Antibody mutations against a Lachnospiraceae Fic/DOC family protein

The site on this Fic/DOC family protein from Lachnospiraceae mixed oily side chains with acids and bases across helices and loops. An antibody Fv had to cover the former without stripping water from charges it could not pair. All structures were computed, and every verdict on binding was a prediction from the score of a modeled interface, with nothing measured.

Target sequence: MPYQTFGGADLFPNIYDKAVRYLFGFATNQVFRDGNKRTAAITMLVFLHFNDIELDISSSELAQVTLDVANKKLTEEQVKQFLIKHTI

Starting Fv: VH: QVQLQQSGAELAKPGASVNLSCKASGYTFTGYKIHWVKQRPGQGLEWIGYIHALLGYISYNQQFKDKATLTADKSSSTAYMQLSRLTYEDSSVYYCARIGLGGDFSSYGLAVWGTGTTVTVSS VL: DVLMTQIPLSLPVSLGDQASISCRSSQNLLDEYTNPLLEWYLQKPGQSPKLLIYKVSNRASGVPDRFSGSGSGTDFTLKISRVEAEDLGVYYCFQRVQEPSTFGSGTKLEIK

Structure prediction before any mutation:
Amino acid sequence: MPYQTFGGADLFPNIYDKAVRYLFGFATNQVFRDGNKRTAAITMLVFLHFNDIELDISSSELAQVTLDVANKKLTEEQVKQFLIKHTI
Amino acid sequence: QVQLQQSGAELAKPGASVNLSCKASGYTFTGYKIHWVKQRPGQGLEWIGYIHALLGYISYNQQFKDKATLTADKSSSTAYMQLSRLTYEDSSVYYCARIGLGGDFSSYGLAVWGTGTTVTVSS
Amino acid sequence: DVLMTQIPLSLPVSLGDQASISCRSSQNLLDEYTNPLLEWYLQKPGQSPKLLIYKVSNRASGVPDRFSGSGSGTDFTLKISRVEAEDLGVYYCFQRVQEPSTFGSGTKLEIK
């Protein structure tokens, strides 16, 4: 397992893992209830923002990612790599 | 205000190394990638790579993997690029740049550029 | 690596002309969830590059509406509806879709 921490005590690799779990958690629960895919995307963006991570993807564009998560078209690792790719 | 302040001109001999700096101010340095770009005199732009100081992600253009080494110092909000084993082909202006401010409706391209550091390799 | 080919390399114009610059990528620039990270820059002599367009068609802050970007797949275009003297310089397209990110070869816009 590669060591991912660079000079901090915080669990930097876990930020993306937590963000992905927020999205998957909301997407999964929203499927069983009248869900709001855009609300899930906004929640994840707010979490990333408070951790000093900004993306070049809008909440509307992330709503489509959330839909694909709900439809099991994406894995957690695929979403993580997508977030890293779109990190500014 | 957001700024990238680059170190001054470098004059070096073939085979030597130089260390270029890019000091960030006006924003949270660790929250953004710092990209590095080369431009030879009268020539186009070449992407060298980026570093994200907080996340520890570094990406290199393969063309530069044996030439450039990217580092960052969080405490001084400064990104560095070391150029090693200099040749005449390394004589260029080197820019650092970052993505624009997202939260103020700024652009999501490289909107913030340093003024560049000229490196001249001469015997 | 994605090769970005710009046409033309030199574009002499009169003030007030429309200008059109083409950028072709050697591979499709694909992002399933957003417009591709395809950008246009202007560099004036002795200056750093200035961002004009991001994500194919979005004008950066402060960029006049006479600049527009379009395209998809492998073919992208920057248009200037009425060229002004301040528009002179070298234009570059740039992709951040696939690493290494790559610039086009540049198009010099000049007034004759």

Numbering ran sequentially along each chain. Each variant was compared with the template, the best design up to that point.

Light-chain E32K, in CDR-L1, was superior by the score. Glu32 had no lasting contact, whereas lysine formed a salt bridge with target Asp68. Replacing a like charge with an opposite one probably explained the gain, and Lys32 entered the template.

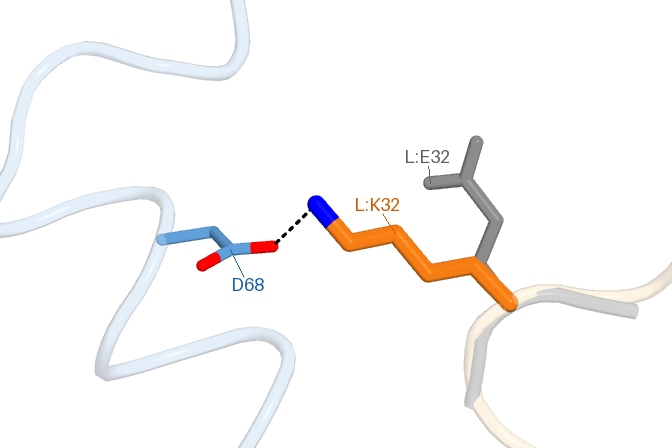
Light-chain E32K with target Asp68, showing the old side chain in gray, the new in orange and the target's residues in blue. In every panel, a dashed line is a polar contact in that particular model; the text goes by what most predictions agree on, which may be fewer bonds.

Heavy-chain L54N, in CDR-H2, scored about level with the template and was set aside. Leucine had rested against target Phe12 and Asp52, while asparagine only grazed Asn51 and Asp52. That hydrophobic contact apparently contributed little.

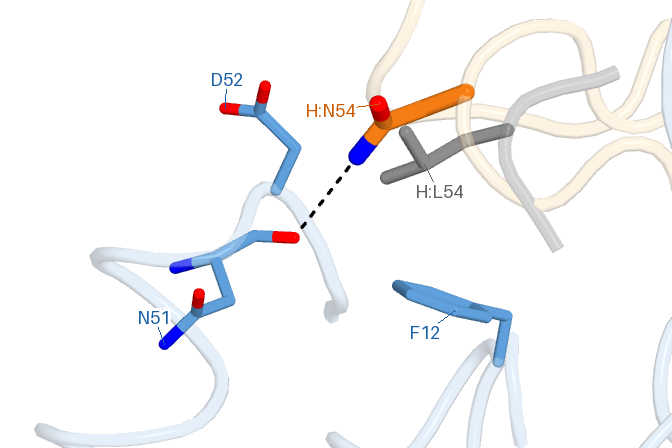
Heavy-chain L54N with target Phe12, Asn51 and Asp52.

Light-chain N35S, in CDR-L1, left the score essentially unchanged. Neither small polar residue held a contact with the target, and Asn35 stayed.

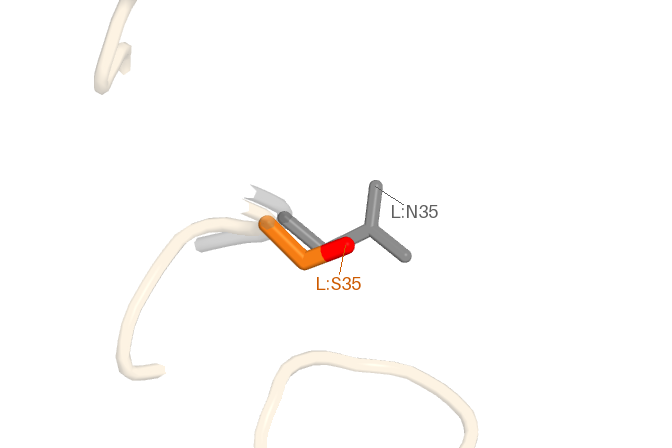
Light-chain N35S, with no target residue near enough to draw.

By the score, light-chain D31E in CDR-L1 was superior, and it was carried forward. Both acids formed a salt bridge with target Lys85 and a hydrogen bond with His86, so the contacts did not explain the gain. The extra methylene may have let the carboxylate reach its partners more comfortably.

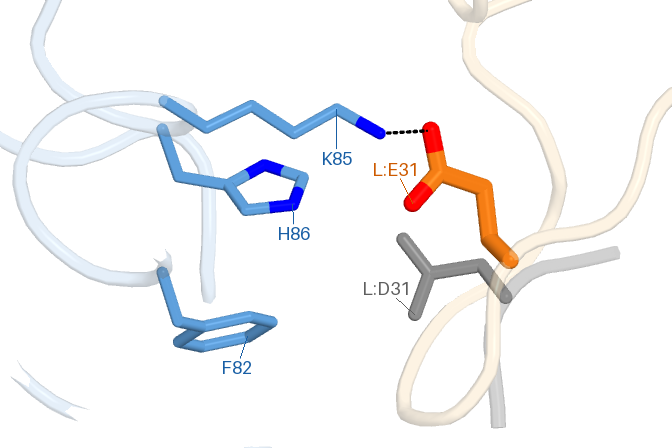
Light-chain D31E with target Phe82, Lys85 and His86.

Heavy-chain L55E, in CDR-H2, produced a comparable score and was not kept. Leucine had touched target Phe12, Tyr16 and Ile53. Glutamate lay along Asn14, Ile15 and Tyr16 and hydrogen-bonded to the Ile15 backbone. The Fv shifted, bringing heavy-chain Thr28 against target Asp52 and giving heavy-chain Lys33 hydrogen bonds to the backbone of Ile84 and Lys85. However, heavy-chain Leu54 left target Phe12, and light-chain Thr34 no longer leaned on Glu61. Gains and losses seemed to cancel.

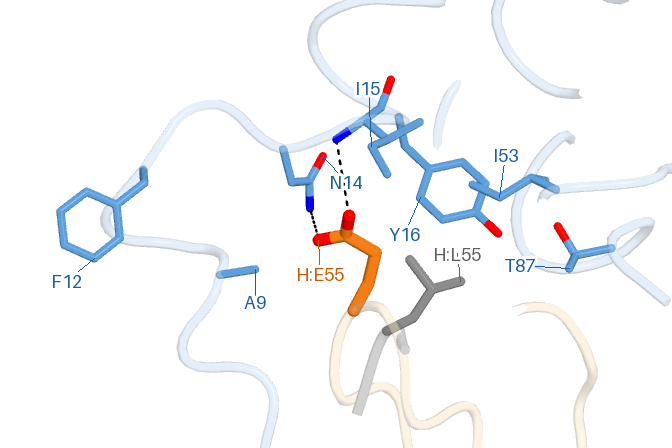
Heavy-chain L55E with target Phe12, Asn14, Ile15, Tyr16 and Ile53.

Heavy-chain S59V, in CDR-H2, made no appreciable difference to the score. Serine had no steady partner and valine merely brushed target Gln4, while light-chain Thr34 lost its packing against Glu61. The template kept serine.

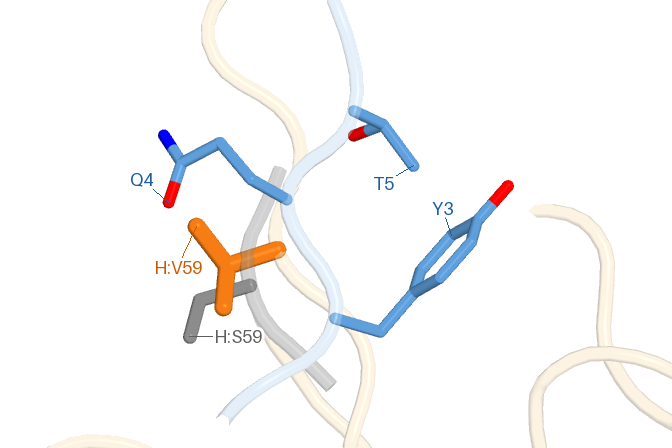
Heavy-chain S59V with target Tyr3, Gln4 and Thr5.

Heavy-chain I99L, in CDR-H3, was inferior by the score, so isoleucine remained. Both isomers touched target Ile88, leaving the loss unexplained by contacts. Isoleucine branches closer to the backbone, which may have suited the fit or the loop's shape.

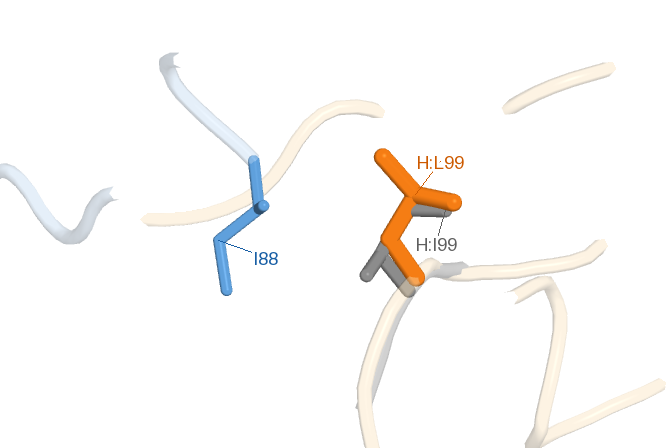
Heavy-chain I99L with target Ile88.

Heavy-chain L55E, L101S and G102S together were superior by the score and became the template. Glu55 again traded the leucine's contacts for target Asn14, Ile15 and Tyr16, with the same shift and accompanying gains and losses. In CDR-H3, neither Leu101 nor Gly102 had held the target. Ser101 now skimmed Glu54 and Ile88, and Ser102 hydrogen-bonded to Glu54 through both backbone and side chain. Since L55E alone had been neutral, the serines probably mattered, either by themselves or in concert with it, but neither was tested separately.

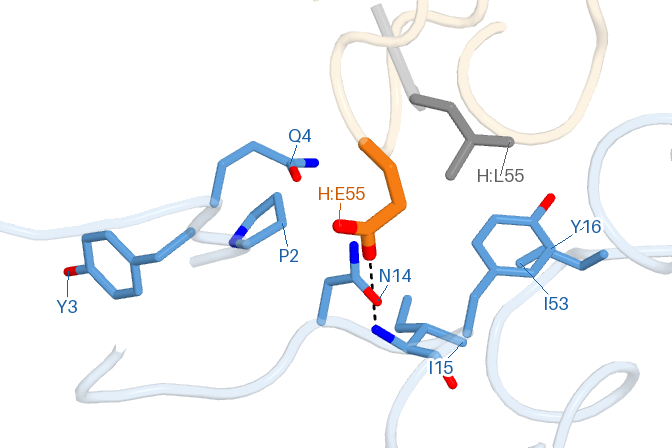
Heavy-chain L55E with target Asn14, Ile15, Tyr16 and Ile53.

The score placed heavy-chain Y108Q, in CDR-H3, as far inferior, and it was dropped. Tyrosine had hydrogen-bonded to target Glu54 and covered Glu54, Asp56 and Ile88. Glutamine reached only Asp56. Heavy-chain Ser102 also lost both bonds to Glu54, although heavy-chain Glu55 gained one to target Asn14. The ring seemed both to supply contact surface and to support the neighboring hydrogen bonds.

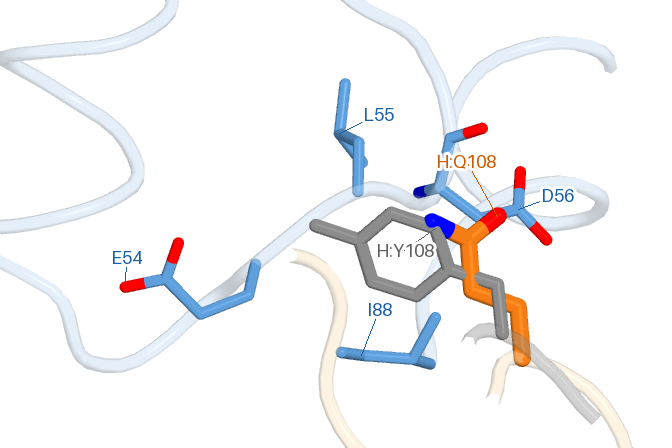
Heavy-chain Y108Q with target Glu54, Asp56 and Ile88.

Heavy-chain Y57L, in CDR-H2, scored on a par with the template and was not adopted. Leucine preserved tyrosine's contacts with target Tyr16 and Ile84 but not its hydrogen bond to Asn14. Heavy-chain Thr28 also left target Asp52, and heavy-chain His52 left Tyr16 and Thr87. Nonpolar bulk appeared sufficient at position 57.

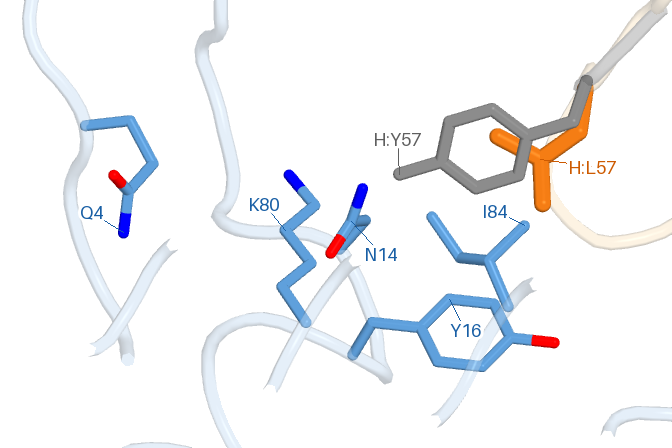
Heavy-chain Y57L with target Asn14, Tyr16 and Ile84.

Heavy-chain H52K, also in CDR-H2, proved inferior by the score and was discarded. Histidine had nestled against target Tyr16 and Thr87, whereas lysine made only glancing contact with these and Ile88. The Fv moved, and heavy-chain Leu54 lost target Ile15. Heavy-chain Glu55 gave up its Asn14 contact and Ile15 backbone bond while gaining a hydrogen bond to Tyr16. A flexible cation probably filled this space less well than a compact ring.

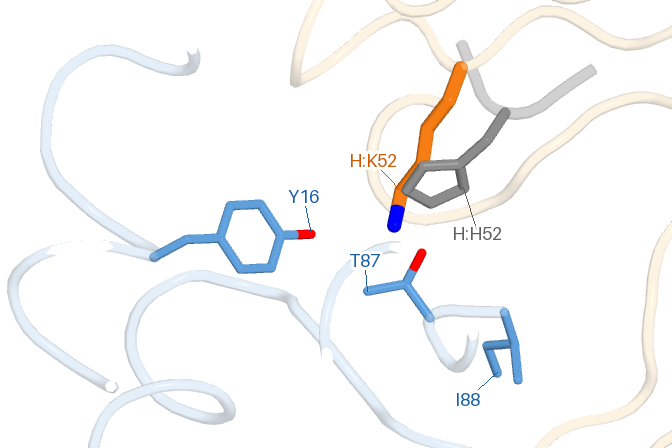
Heavy-chain H52K with target Tyr16, Thr87 and Ile88.

With light-chain E99D, in CDR-L3, the score held roughly steady. Neither acid engaged the target, and Glu99 was retained.

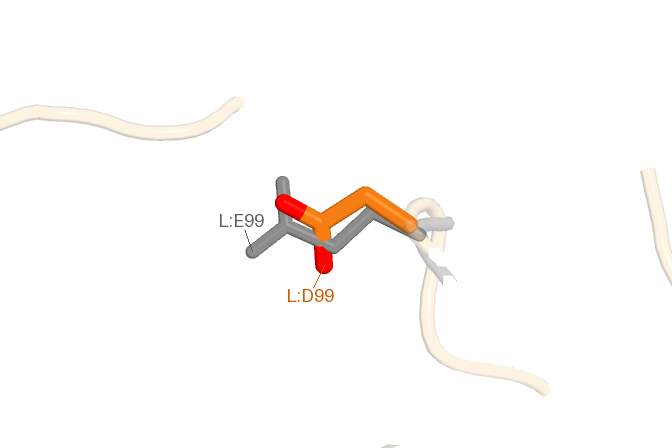
Light-chain E99D, with no target residue within drawing range.

Heavy-chain E55L, I99P and S102G together were far inferior by the score and were not kept. Leu55 returned to target Phe12, Tyr16 and Ile53, losing the Ile15 backbone bond, and Gly102 forfeited both bonds to Glu54. Pro99 still touched Ile88. As the Fv shifted, heavy-chain Thr28 left target Asp52 and heavy-chain Lys33 lost its bonds to Ile84 and Lys85. Lost hydrogen bonds and proline's constraint on the loop could each have contributed, but their shares could not be separated.

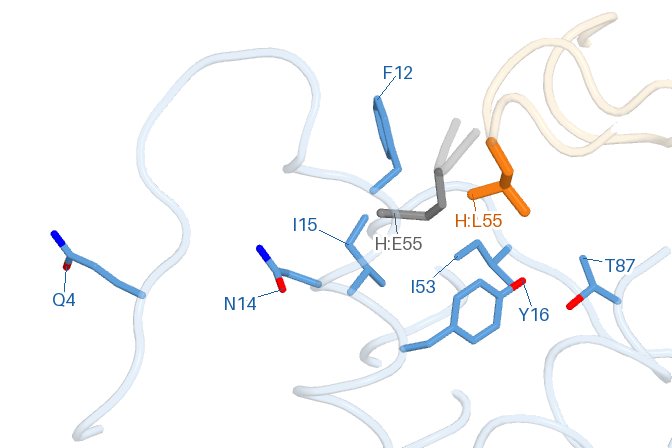
Heavy-chain E55L with target Phe12, Asn14, Ile15, Tyr16 and Ile53.

Heavy-chain Y108E gave a far inferior score, and tyrosine stayed. Glutamate held none of the ring's contacts with target Glu54, Asp56 and Ile88. The Fv repositioned and heavy-chain Ser107 moved against Asp56 and Ile88, but heavy-chain Ser102 lost Glu54 and Lys33 lost its packing against Thr87. Repulsion from the two target acids may have added to the cost, though neutral glutamine had also fared badly, pointing to the missing ring as the shared cause.

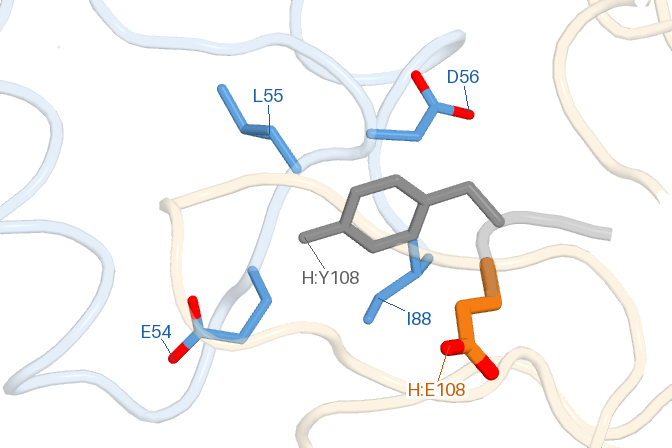
Heavy-chain Y108E with target Glu54, Asp56 and Ile88.

Light-chain T34Q, in CDR-L1, was about equivalent by the score, and threonine remained. Both residues touched target Ile57. Glutamine exchanged the hydrogen bond to Glu61 for bonds to Asp56 and His86, while light-chain Leu37 lost contact with His86. This looked like an even trade.

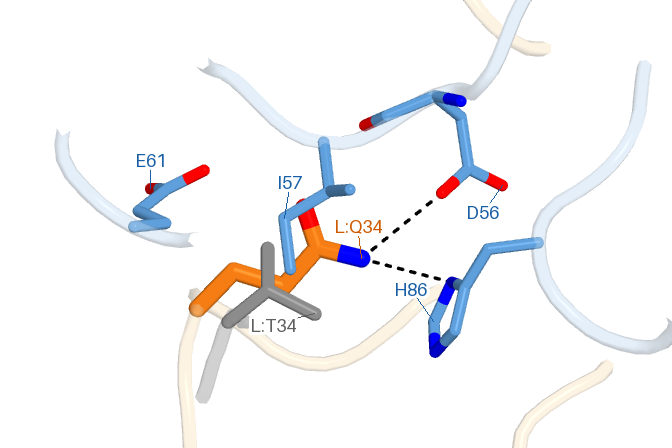
Light-chain T34Q with target Asp56, Ile57, Glu61 and His86.

The combination of heavy-chain G31L, Y50R and S102N was far inferior by the score and was set aside. In CDR-H1, Leu31 pressed against target Asp52, where glycine had only skirted Asp52 and Thr87. In CDR-H2, Arg50 lost tyrosine's faint contact with Ile84, and in CDR-H3, Asn102 kept neither bond to Glu54. Heavy-chain Thr28, His52 and Leu54 also lost target Asp52, Tyr16 and Ile15, respectively. Losing the Glu54 bonds was a plausible cause, but no mutation was isolated.

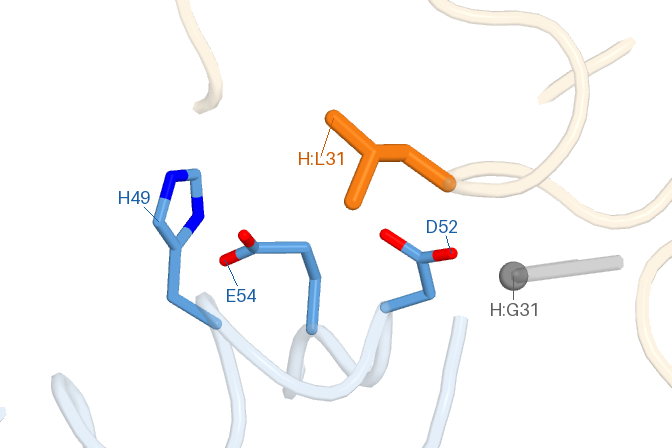
Heavy-chain G31L with target His49, Asp52 and Glu54.

The best design carried light-chain D31E and E32K with heavy-chain L55E, L101S and G102S. It was far superior to the start by the score, and its interface was predicted with confidence.

Final Fv: VH: QVQLQQSGAELAKPGASVNLSCKASGYTFTGYKIHWVKQRPGQGLEWIGYIHALEGYISYNQQFKDKATLTADKSSSTAYMQLSRLTYEDSSVYYCARIGSSGDFSSYGLAVWGTGTTVTVSS VL: DVLMTQIPLSLPVSLGDQASISCRSSQNLLEKYTNPLLEWYLQKPGQSPKLLIYKVSNRASGVPDRFSGSGSGTDFTLKISRVEAEDLGVYYCFQRVQEPSTFGSGTKLEIK

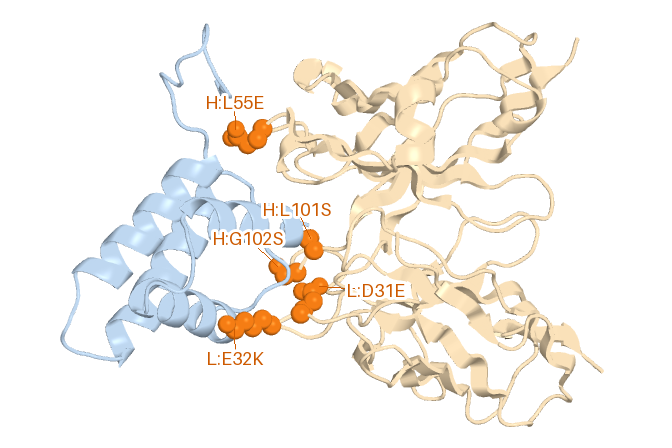
The final complex, with the target in pale blue, the binder in pale orange and side chains differing from the start as orange spheres.

On the light chain, the predictions favored complementary charges in CDR-L1: lysine at 32 for target Asp68, and glutamate over aspartate at 31 for Lys85 and His86. On the heavy chain, they favored tyrosine at 108 across target Glu54, Asp56 and Ile88, isoleucine at 99 against Ile88, and histidine at 52 against Tyr16 and Thr87. Serine at 102, bonded to Glu54, was favored as part of a set with Glu55 and Ser101. Heavy-chain Lys33, gripping the backbone at the target's C-terminal end, and light-chain Tyr33, covering target Gln64, Val65, Asp68 and Phe82, also carried the modeled interface but were never mutated.

Heavy-chain positions 54, 57 and 59 and light-chain positions 34, 35 and 99 tolerated the substitutions tried. On the heavy chain, the predictions argued against glutamine or glutamate at 108, leucine at 99 and lysine at 52. Every variant that broke the bonds from heavy-chain Ser102 to target Glu54 was far inferior by the score, although each changed other contacts too.